Client: The target is acylphosphatase, a small enzyme that hydrolyses acyl phosphates. Its sequence is: MKQAQHFFISGRVQGVGFRWATCNRAIDLQLTGWVRNLSDGRVEVWAEGEALSLAHLAEWLKHGPSTARVEGLSESMVEAKNYKDFREIA

The binder is an antibody Fv, starting from: VH: QVQLVQSGAEVKKPGASVKVSCKGSGYTISSYAMHWVRQAPGQRLEWIGEIHAEIDLERYNQKFKGRVTLTVDISASTAYMELSSLRSEDTAVYYCARIDDKLGALDIWGQGTLVTVSS VL: DVVMTQSPLSLPVTPGEPASISCRSSQSLLEYDSNSYLNWYLQKPGQSPQLLIYGASNRFSGVPDRFSGSGSGTDFTLKISRVEAEDVGVYYCMQNLNDSLTFGQGTKVEIK

Modelled complex:
Amino acid sequence: MKQAQHFFISGRVQGVGFRWATCNRAIDLQLTGWVRNLSDGRVEVWAEGEALSLAHLAEWLKHGPSTARVEGLSESMVEAKNYKDFREIA
Amino acid sequence: QVQLVQSGAEVKKPGASVKVSCKGSGYTISSYAMHWVRQAPGQRLEWIGEIHAEIDLERYNQKFKGRVTLTVDISASTAYMELSSLRSEDTAVYYCARIDDKLGALDIWGQGTLVTVSS
Amino acid sequence: DVVMTQSPLSLPVTPGEPASISCRSSQSLLEYDSNSYLNWYLQKPGQSPQLLIYGASNRFSGVPDRFSGSGSGTDFTLKISRVEAEDVGVYYCMQNLNDSLTFGQGTKVEIK
């Protein structure tokens, strides 16, 4: 059953390859959605797919790539919008 | 060829609103974010906000919070920027520009729309 | 916001001579794949801006090879190897690290 989750990641998470790594991880998990940097220094992620894949993504986001320092993760269930791929948004 | 064509110049009084249109041709307007940027006389380019119709995404420069509304009419292939409660410092040329996510850059720009706010 | 600072702000040049424009960001624009979220635009007199360089060093389609970009992290340079009359205008750097795009002050290049 397709689900959707919305994440906000805080810490030293911009300029460290976070968006690129998130995109690759989500694609490997067969998730769709997007990732982007916010002007307040956070990273925002929207992901849709299987509940287990979303749980794996959420666990990965707590740490991010080795170049990042994640200090917090906010997540919520949201209504799926049926995105067709996973994109980094500029 | 990809093109963005904007509505014509506007003259407004303080407190009024203006709605600038940006018609896209040669591509599917909903598949790319549309950015809005302005340039006051003698000043640098200033980002106003973005809208991405396909992913239902809207972001605004906090400087304009509450005064700017971005919309897209997909069937008309036209993006709109509405700026309310106009002030004299809002006098500027307003541009729409498409971002290409693969480049991370504003690759196509409209011709600009001069909005003059004078009492 | 990421603050972008250009120098010089005015650059009078002699045709045929090289020109160099500096751009500095208040925070690193470096991303994992060695690209930086730094773009260069040229605004010719009376025209809208046009893209020259994206990802700090990649020339956009149709841009002459006399234009080159370099730098990473926080310090970036646009070079014009031999300035031509058509190169006059205001050059802007722009960061696209996050959802709040910011531009440098601009560098006005003009023939002296």
């Amino acid at each position: 059953m397709k689900q959707a989750q919305h994440f906000f990641i805080s810490g030293r998470v911009q300029g460290v390859g976070f968006r690129w790594a998130t995109c690759n991880r989500a694609i490997d998990l067969q998730l769709t959605g997007w990732v982007r940097n916010l002007s307040d220094g956070r990273v925002e992620v929207w992901a849709e797919g299987e509940a287990l894949s979303l749980a794996h993504l959420a666990e990965w986001l707590k740490h991010g790539p080795s170049t990042a320092r994640v200090e917090g993760l906010s997540e919520s269930m949201v209504e799926a919008k049926n995105y067709k791929d996973f994109r980094e948004i500029a | 060829q990809v093109q963005l064509v904007q509505s014509g110049a506007e003259v407004k009084k303080p407190g009024a609103s203006v709605k600038v249109s940006c018609k896209g041709s040669g591509y599917t307007i909903s598949s790319y974010a549309m950015h809005w940027v302005r340039q006051a006389p003698g000043q640098r380019l200033e980002w106003i906000g973005e809208i991405h119709a396909e992913i239902d995404l809207e972001r605004y420069n906090q400087k304009f919070k509450g005064r700017v509304t971005l919309t897209v009419d997909i069937s008309a292939s036209t993006a709109y920027m509405e700026l309310s409660s106009l002030r004299s410092e809002d006098t500027a040329v307003y541009y729409c520009a498409r971002i290409d996510d693969k480049l991370g850059a504003l690759d196509i720009w409209g011709q600009g729309t001069l909005v003059t706010v004078s009492s | 916001d990421v603050v972008m600072t250009q120098s010089p702000l005015s650059l009078p040049v002699t045709p045929g001579e090289p020109a160099s424009i500096s751009c500095r960001s208040s925070q690193s624009l470096l991303e994992y794949d060695s690209n930086s979220y730094l773009n260069w635009y040229l605004q010719k007199p009376g025209q809208s801006p046009q893209l020259l360089i994206y990802g700090a060093s990649n020339r956009f389609s149709g841009v002459p090879d006399r234009f080159s970009g370099s730098g990473s992290g926080t310090d970036f340079t646009l070079k014009i190897s031999r300035v031509e009359a058509e190169d006059v205008g205001v050059y802007y750097c722009m960061q696209n690290l996050n959802d709040s795009l910011t531009f440098g002050q601009g560098t006005k290049v003009e023939i002296k």

Where does it sit?

Consultant: It spans the target's loop and helix around Gly17 and Arg19, the strand running through Trp34 and Leu38, and the tail from Lys81 to Ala90. All structures and binding effects here are inferred by computation, not observed. Numbering is sequential along each chain; binder residues are marked VH or VL, and unmarked ones are the target's.

Client: What happens with VL A56V and L97N?

Consultant: The pair is predicted to be deleterious. VL Ala56 has no lasting contact, while VL Leu97 hydrogen-bonds to Asn37 through its backbone. Asparagine could keep that bond in principle, but the mutant cannot be placed reliably, so the cause is unclear.

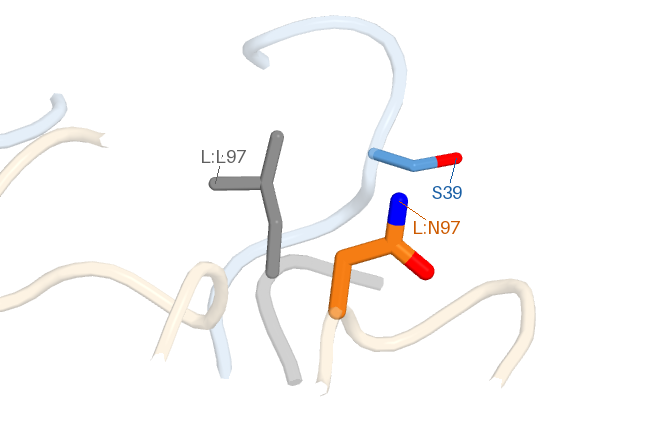
VL L97N near target Ser39, with the old binder overlaid on the new pose, the old side chain gray, the new one orange and the target blue. Here and below, any dashes link polar atoms that lie close in one sampled model; the text follows the consensus of the predictions, so the two can differ.

Client: And VH H52Y with I55L?

Consultant: They are predicted to boost binding, and this mutant becomes the working design. In CDR-H2, VH Tyr52 hydrogen-bonds to Arg87, which histidine only grazes. VH Leu55 keeps isoleucine's packing against Trp34, Tyr83 and Ile89 and its backbone bond to Tyr83, while VH Leu57 gains contact with Trp34. Either mutation could be responsible.

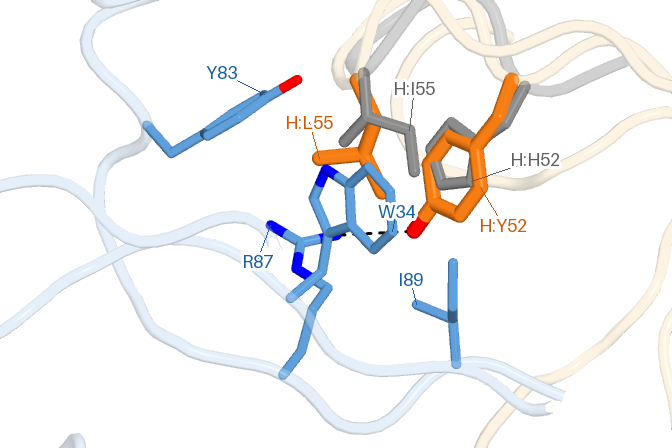
VH I55L and H52Y with target Trp34, Tyr83, Arg87 and Ile89.

Client: What about VL E31K, Y32H and N98F?

Consultant: That mutant is far less likely to bind, by the model. Beforehand, VL Glu31 skims Gly15 through Arg19, VL Tyr32 rests on Val16 and Thr67, and VL Asn98 meets Asn37 and Ser39. Afterwards, no dependable pose emerges. Lysine might repel Arg19, but the three effects cannot be separated.

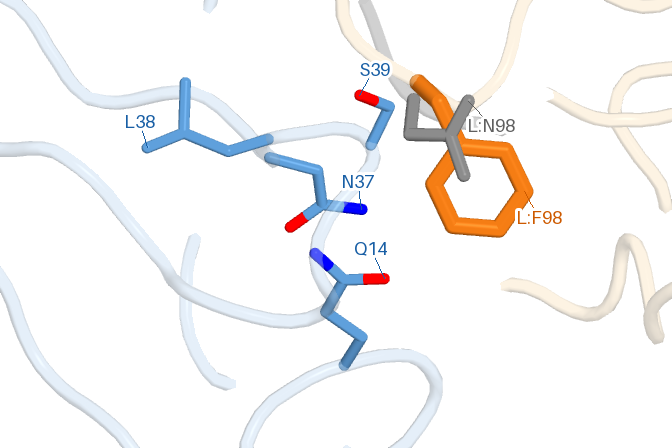
VL N98F with target Gln14, Asn37, Leu38 and Ser39.

Client: How does VL N96E fare?

Consultant: It is predicted to diminish binding, and its placement is uncertain. VL Asn96, in CDR-L3, lightly touches Ala90. A negative charge may be unwelcome so near the target's C-terminus and Glu88.

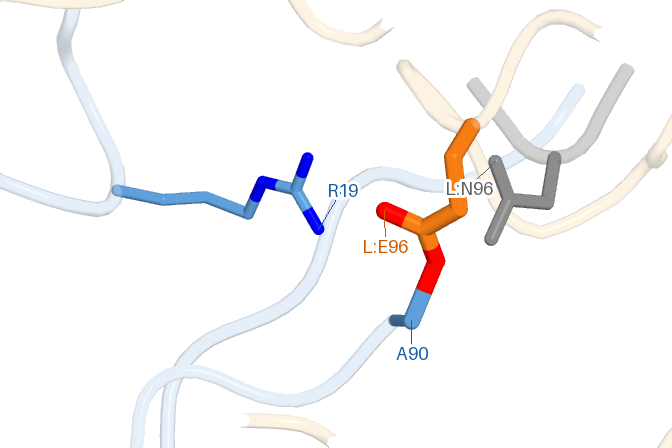
VL N96E with target Arg19 and Ala90.

Client: And VH Y52H with L57V?

Consultant: Together they are predicted to be strongly deleterious. The working design has VH Tyr52 bonded to Arg87 and VH Leu57 against Trp34; the mutant has no convincing placement. The shorter valine may fail to reach Trp34, though this pair cannot establish that.

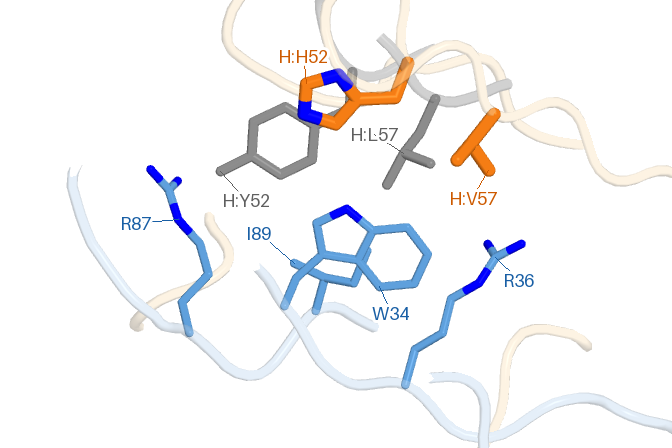
VH L57V and Y52H with target Trp34, Arg36, Arg87 and Ile89.

Client: What does VH G104Y do?

Consultant: It is predicted to be beneficial, and joins the working design. Glycine at this CDR-H3 position just brushes Ala90, whereas tyrosine lies against Arg19 and Ala90 and hydrogen-bonds to Glu88. The ring probably fills vacant space, with a hydroxyl suited to the charged surroundings.

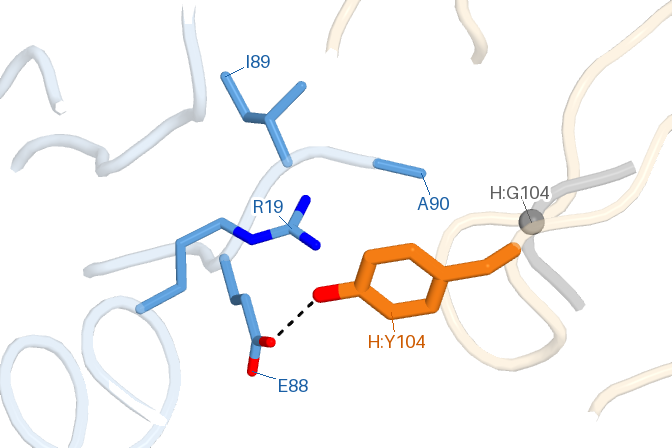
VH G104Y with target Arg19, Glu88, Ile89 and Ala90.

Client: And VL Y37W?

Consultant: The model makes it less likely to bind. Either ring in CDR-L1 leans on Arg19, but VH Asp101 loses its bond to the Ala90 backbone and VL Asn98 leaves Ser39. The bulkier indole may nudge neighbouring loops out of position.

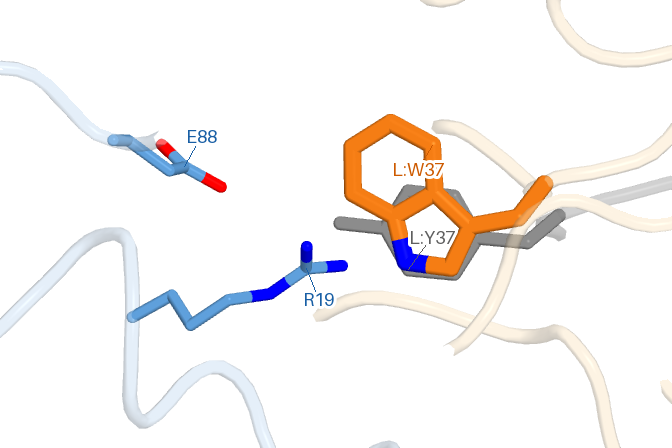
VL Y37W with target Arg19 and Glu88.

Client: What about VL Y32F with D99E?

Consultant: This is predicted to be neutral, so the working design stands. VL Phe32 retains contact with Gly17 and adds Trp20. VL Glu99 only grazes Asn37, giving up aspartate's hold on Leu38 and Ser39, and VL Glu31 lets go of Gly17. The added aromatic contact may offset those losses.

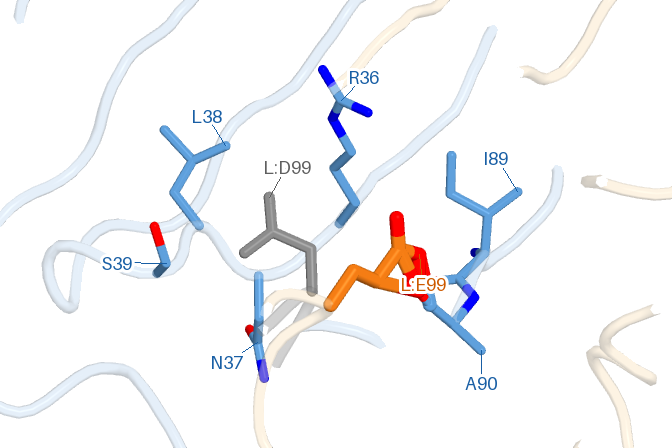
VL D99E with target Arg36, Asn37, Leu38 and Ser39.

Client: How about VH E54D and L57Y, plus VL L30Q?

Consultant: They are predicted to diminish binding sharply, leaving no trustworthy pose. In the working design, VH Glu54 forms a salt bridge with Arg87, VH Leu57 nestles against Trp34 and Arg36, and VL Leu30 skims Gly15 and Val16. Aspartate may fall short, or tyrosine may crowd the strand.

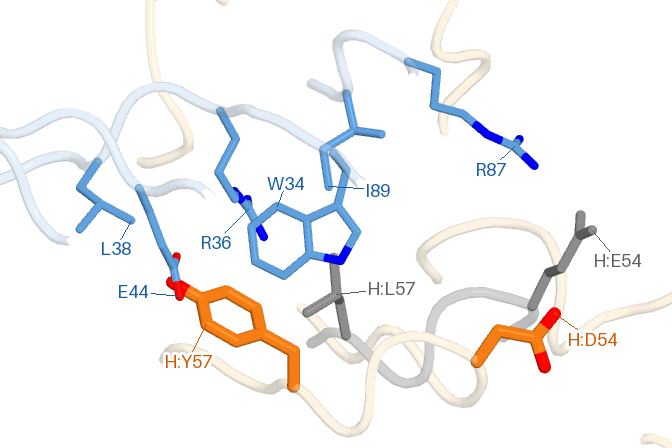
VH L57Y and E54D with target Trp34, Arg36, Glu44 and Arg87.

Client: And VL N96S with S100Y?

Consultant: This mutant is more likely to bind, by the model, and both mutations are kept. The contacts do not readily explain why. VL Ser96 drops faint contacts with Arg19 and Ala90, and VL Tyr100, like serine, only brushes Ser39. VH Asp101 gains packing against Ile89, but VH Leu57 and VH Tyr104 lose some packing, and VL Glu31 loses its Gly17 bond.

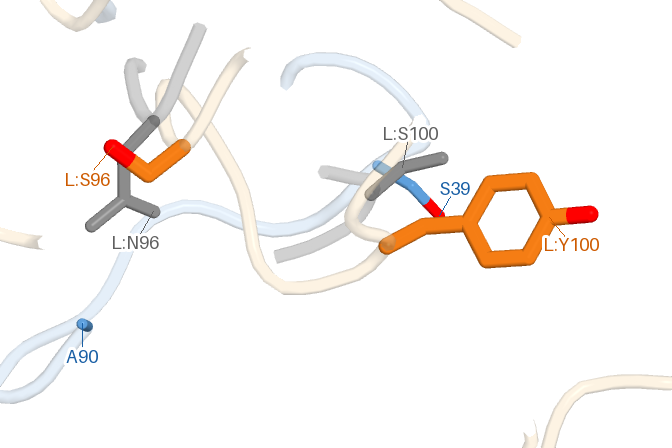
VL S100Y and N96S with target Ser39 and Ala90.

Client: What of VH D56Y and D100N with VL L97D?

Consultant: The combination is predicted to be deleterious. VH Tyr56 replaces a salt bridge to Lys81 with packing, and VH position 100 stays clear of the target. VL Asp97 keeps the backbone bond to Asn37, and both it and VL Glu31 form salt bridges with Arg19, which loses its hydrogen bond to VL Tyr37. The new charge pairs may not repay that disruption.

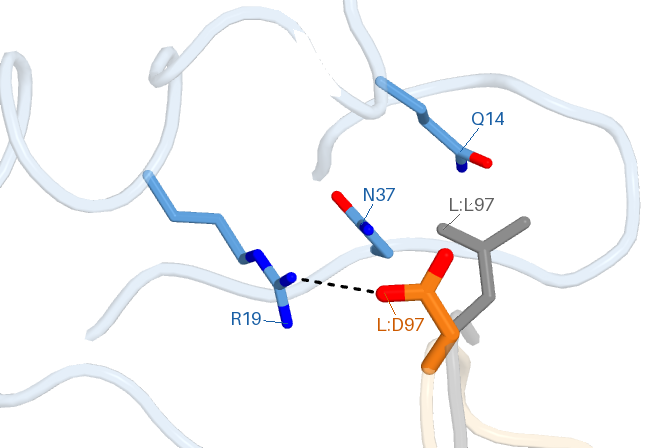
VL L97D with target Gln14, Arg19 and Asn37.

Client: And VL L97D with VH Y104G?

Consultant: That is also predicted to diminish binding. Glycine forfeits tyrosine's contacts with Arg19, Glu88 and Ala90, and VH Asp101 loses its Ala90 bond. Both new Arg19 salt bridges recur, while VL Tyr37 switches its hydrogen bond from Arg19 to Glu88. Removing the ring plausibly hurts; the share due to VL Asp97 is unresolved.

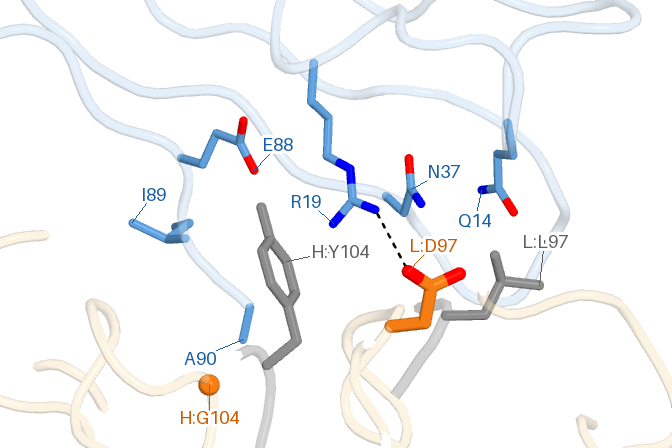
VL L97D and VH Y104G with target Arg19, Asn37, Glu88 and Ala90.

Client: What about VH D56Y alone?

Consultant: It is predicted to be neutral, and is not adopted. Packing against Lys81 apparently serves about as well as the salt bridge. That shifts suspicion in the earlier triple mutant towards its other mutations.

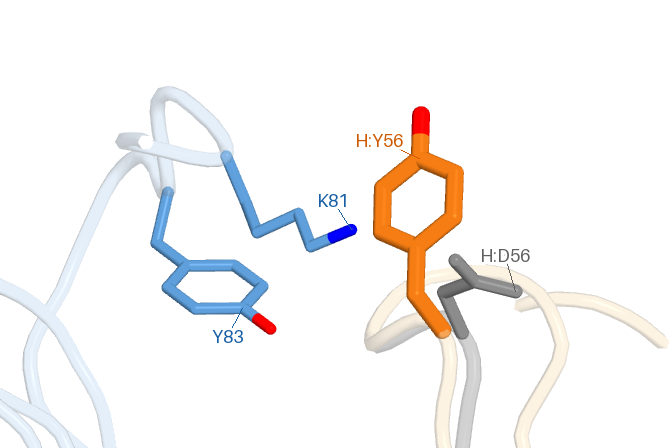
VH D56Y with target Lys81 and Tyr83.

Client: How do VH R59K and D100N fare with VL L30H?

Consultant: They are predicted to boost binding, and all enter the working design. VH Arg59 pairs with Glu44 but presses against the similarly charged Arg36; lysine leaves both and just brushes Ser39. VH Asn100 remains out of contact, and VL His30, like leucine, skims Gly15. VH Leu57 regains Arg36, and VL Glu31 engages Gly15 and the Val16 backbone, though VL Tyr37 loses packing against Arg19. Relieved repulsion is a plausible reason, but no mutant isolates it.

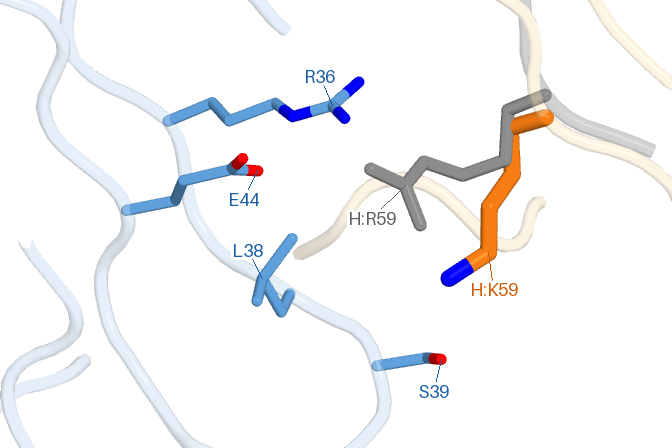
VH R59K with target Arg36, Leu38, Ser39 and Glu44.

Client: And VH D101S with VL D99L?

Consultant: By the model, this mutant is much less likely to bind. VH Ser101 loses the Ile89 packing and the bond to Ala90's backbone. VL Leu99 retains the backbone pairing with Asn37 but sheds the Arg36 salt bridge, Leu38 packing and Ser39 backbone bond. A new bond from VL Asn98 to Gln14 seems too little to replace the two carboxylates.

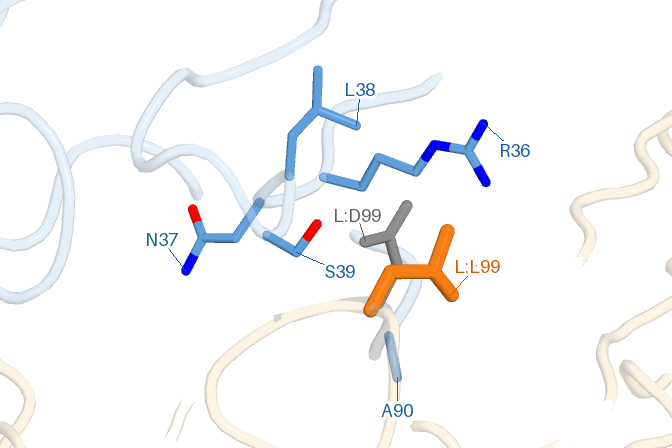
VL D99L with target Arg36, Asn37, Leu38 and Ser39.

Client: What does VH Y52H do by itself?

Consultant: Its predicted effect is neutral, and tyrosine stays. The Arg87 hydrogen bond goes, while VH Lys59 bonds to Ser39 and VH Tyr104 to Arg19. This suggests that VH I55L and L57V mattered more in their respective pairs, although the background has since changed.

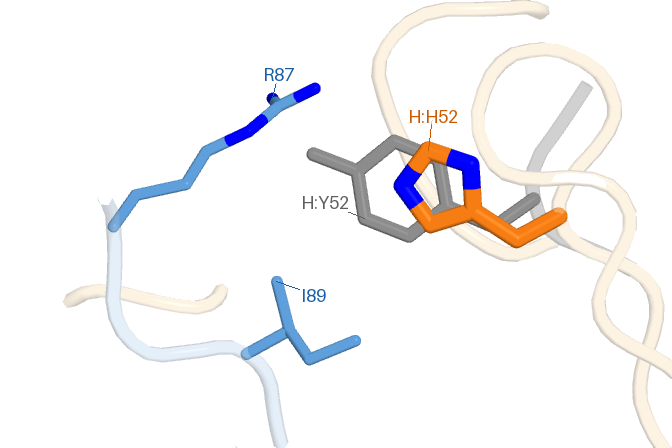
VH Y52H with target Arg87 and Ile89.

Client: And VH S31T with VL E31R?

Consultant: They are predicted to be highly deleterious. VH position 31, in CDR-H1, grazes Arg87 either way. VL Arg31 abandons glutamate's contact with Gly15 and its bonds to the Val16 and Gly17 backbone, and VL Tyr32 loses its Gly15 bond and Thr67 packing. The charge reversal is the likelier cause, since backbone NH groups suit a carboxylate and Arg19 is close.

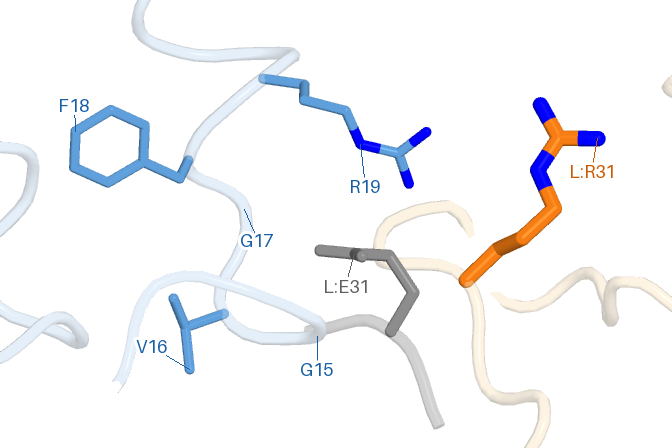
VL E31R with target Gly15, Val16, Gly17, Phe18 and Arg19.

Client: Which design is best overall?

Consultant: The one carrying VH H52Y, I55L, R59K, D100N and G104Y with VL L30H, N96S and S100Y. It is predicted to be far more likely to bind than the start, and its interface is modelled with confidence. Its sequence is: VH: QVQLVQSGAEVKKPGASVKVSCKGSGYTISSYAMHWVRQAPGQRLEWIGEIYAELDLEKYNQKFKGRVTLTVDISASTAYMELSSLRSEDTAVYYCARINDKLYALDIWGQGTLVTVSS VL: DVVMTQSPLSLPVTPGEPASISCRSSQSLHEYDSNSYLNWYLQKPGQSPQLLIYGASNRFSGVPDRFSGSGSGTDFTLKISRVEAEDVGVYYCMQSLNDYLTFGQGTKVEIK

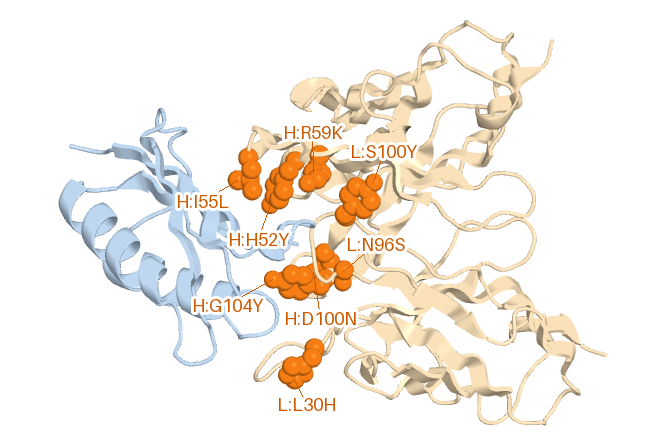
The whole final complex, with the target pale blue, the binder pale orange and side chains that differ from the start as orange spheres.

Client: So what does this target want from a binder?

Consultant: The predictions favor tyrosine at VH 104, spanning Arg19, Glu88 and Ala90, and tyrosine over tryptophan at VL 37. Single mutations support both. With less certainty, because the mutations come in groups, they favor leucines at VH 55 and 57 against the hydrophobic patch around Trp34, and well-placed acids: VL Glu31 at the glycine-rich loop, VL Asp99 at Arg36 and Ser39, and VH Asp101 at Ala90. Lysine may suit VH 59 better than arginine, while VH 52 tolerates histidine and VH 56 tyrosine.

They argue against a positive charge at VL 31, glutamate at VL 96 and probably aspartate at VL 97, where extra salt bridges appear only in mutants predicted to bind less well.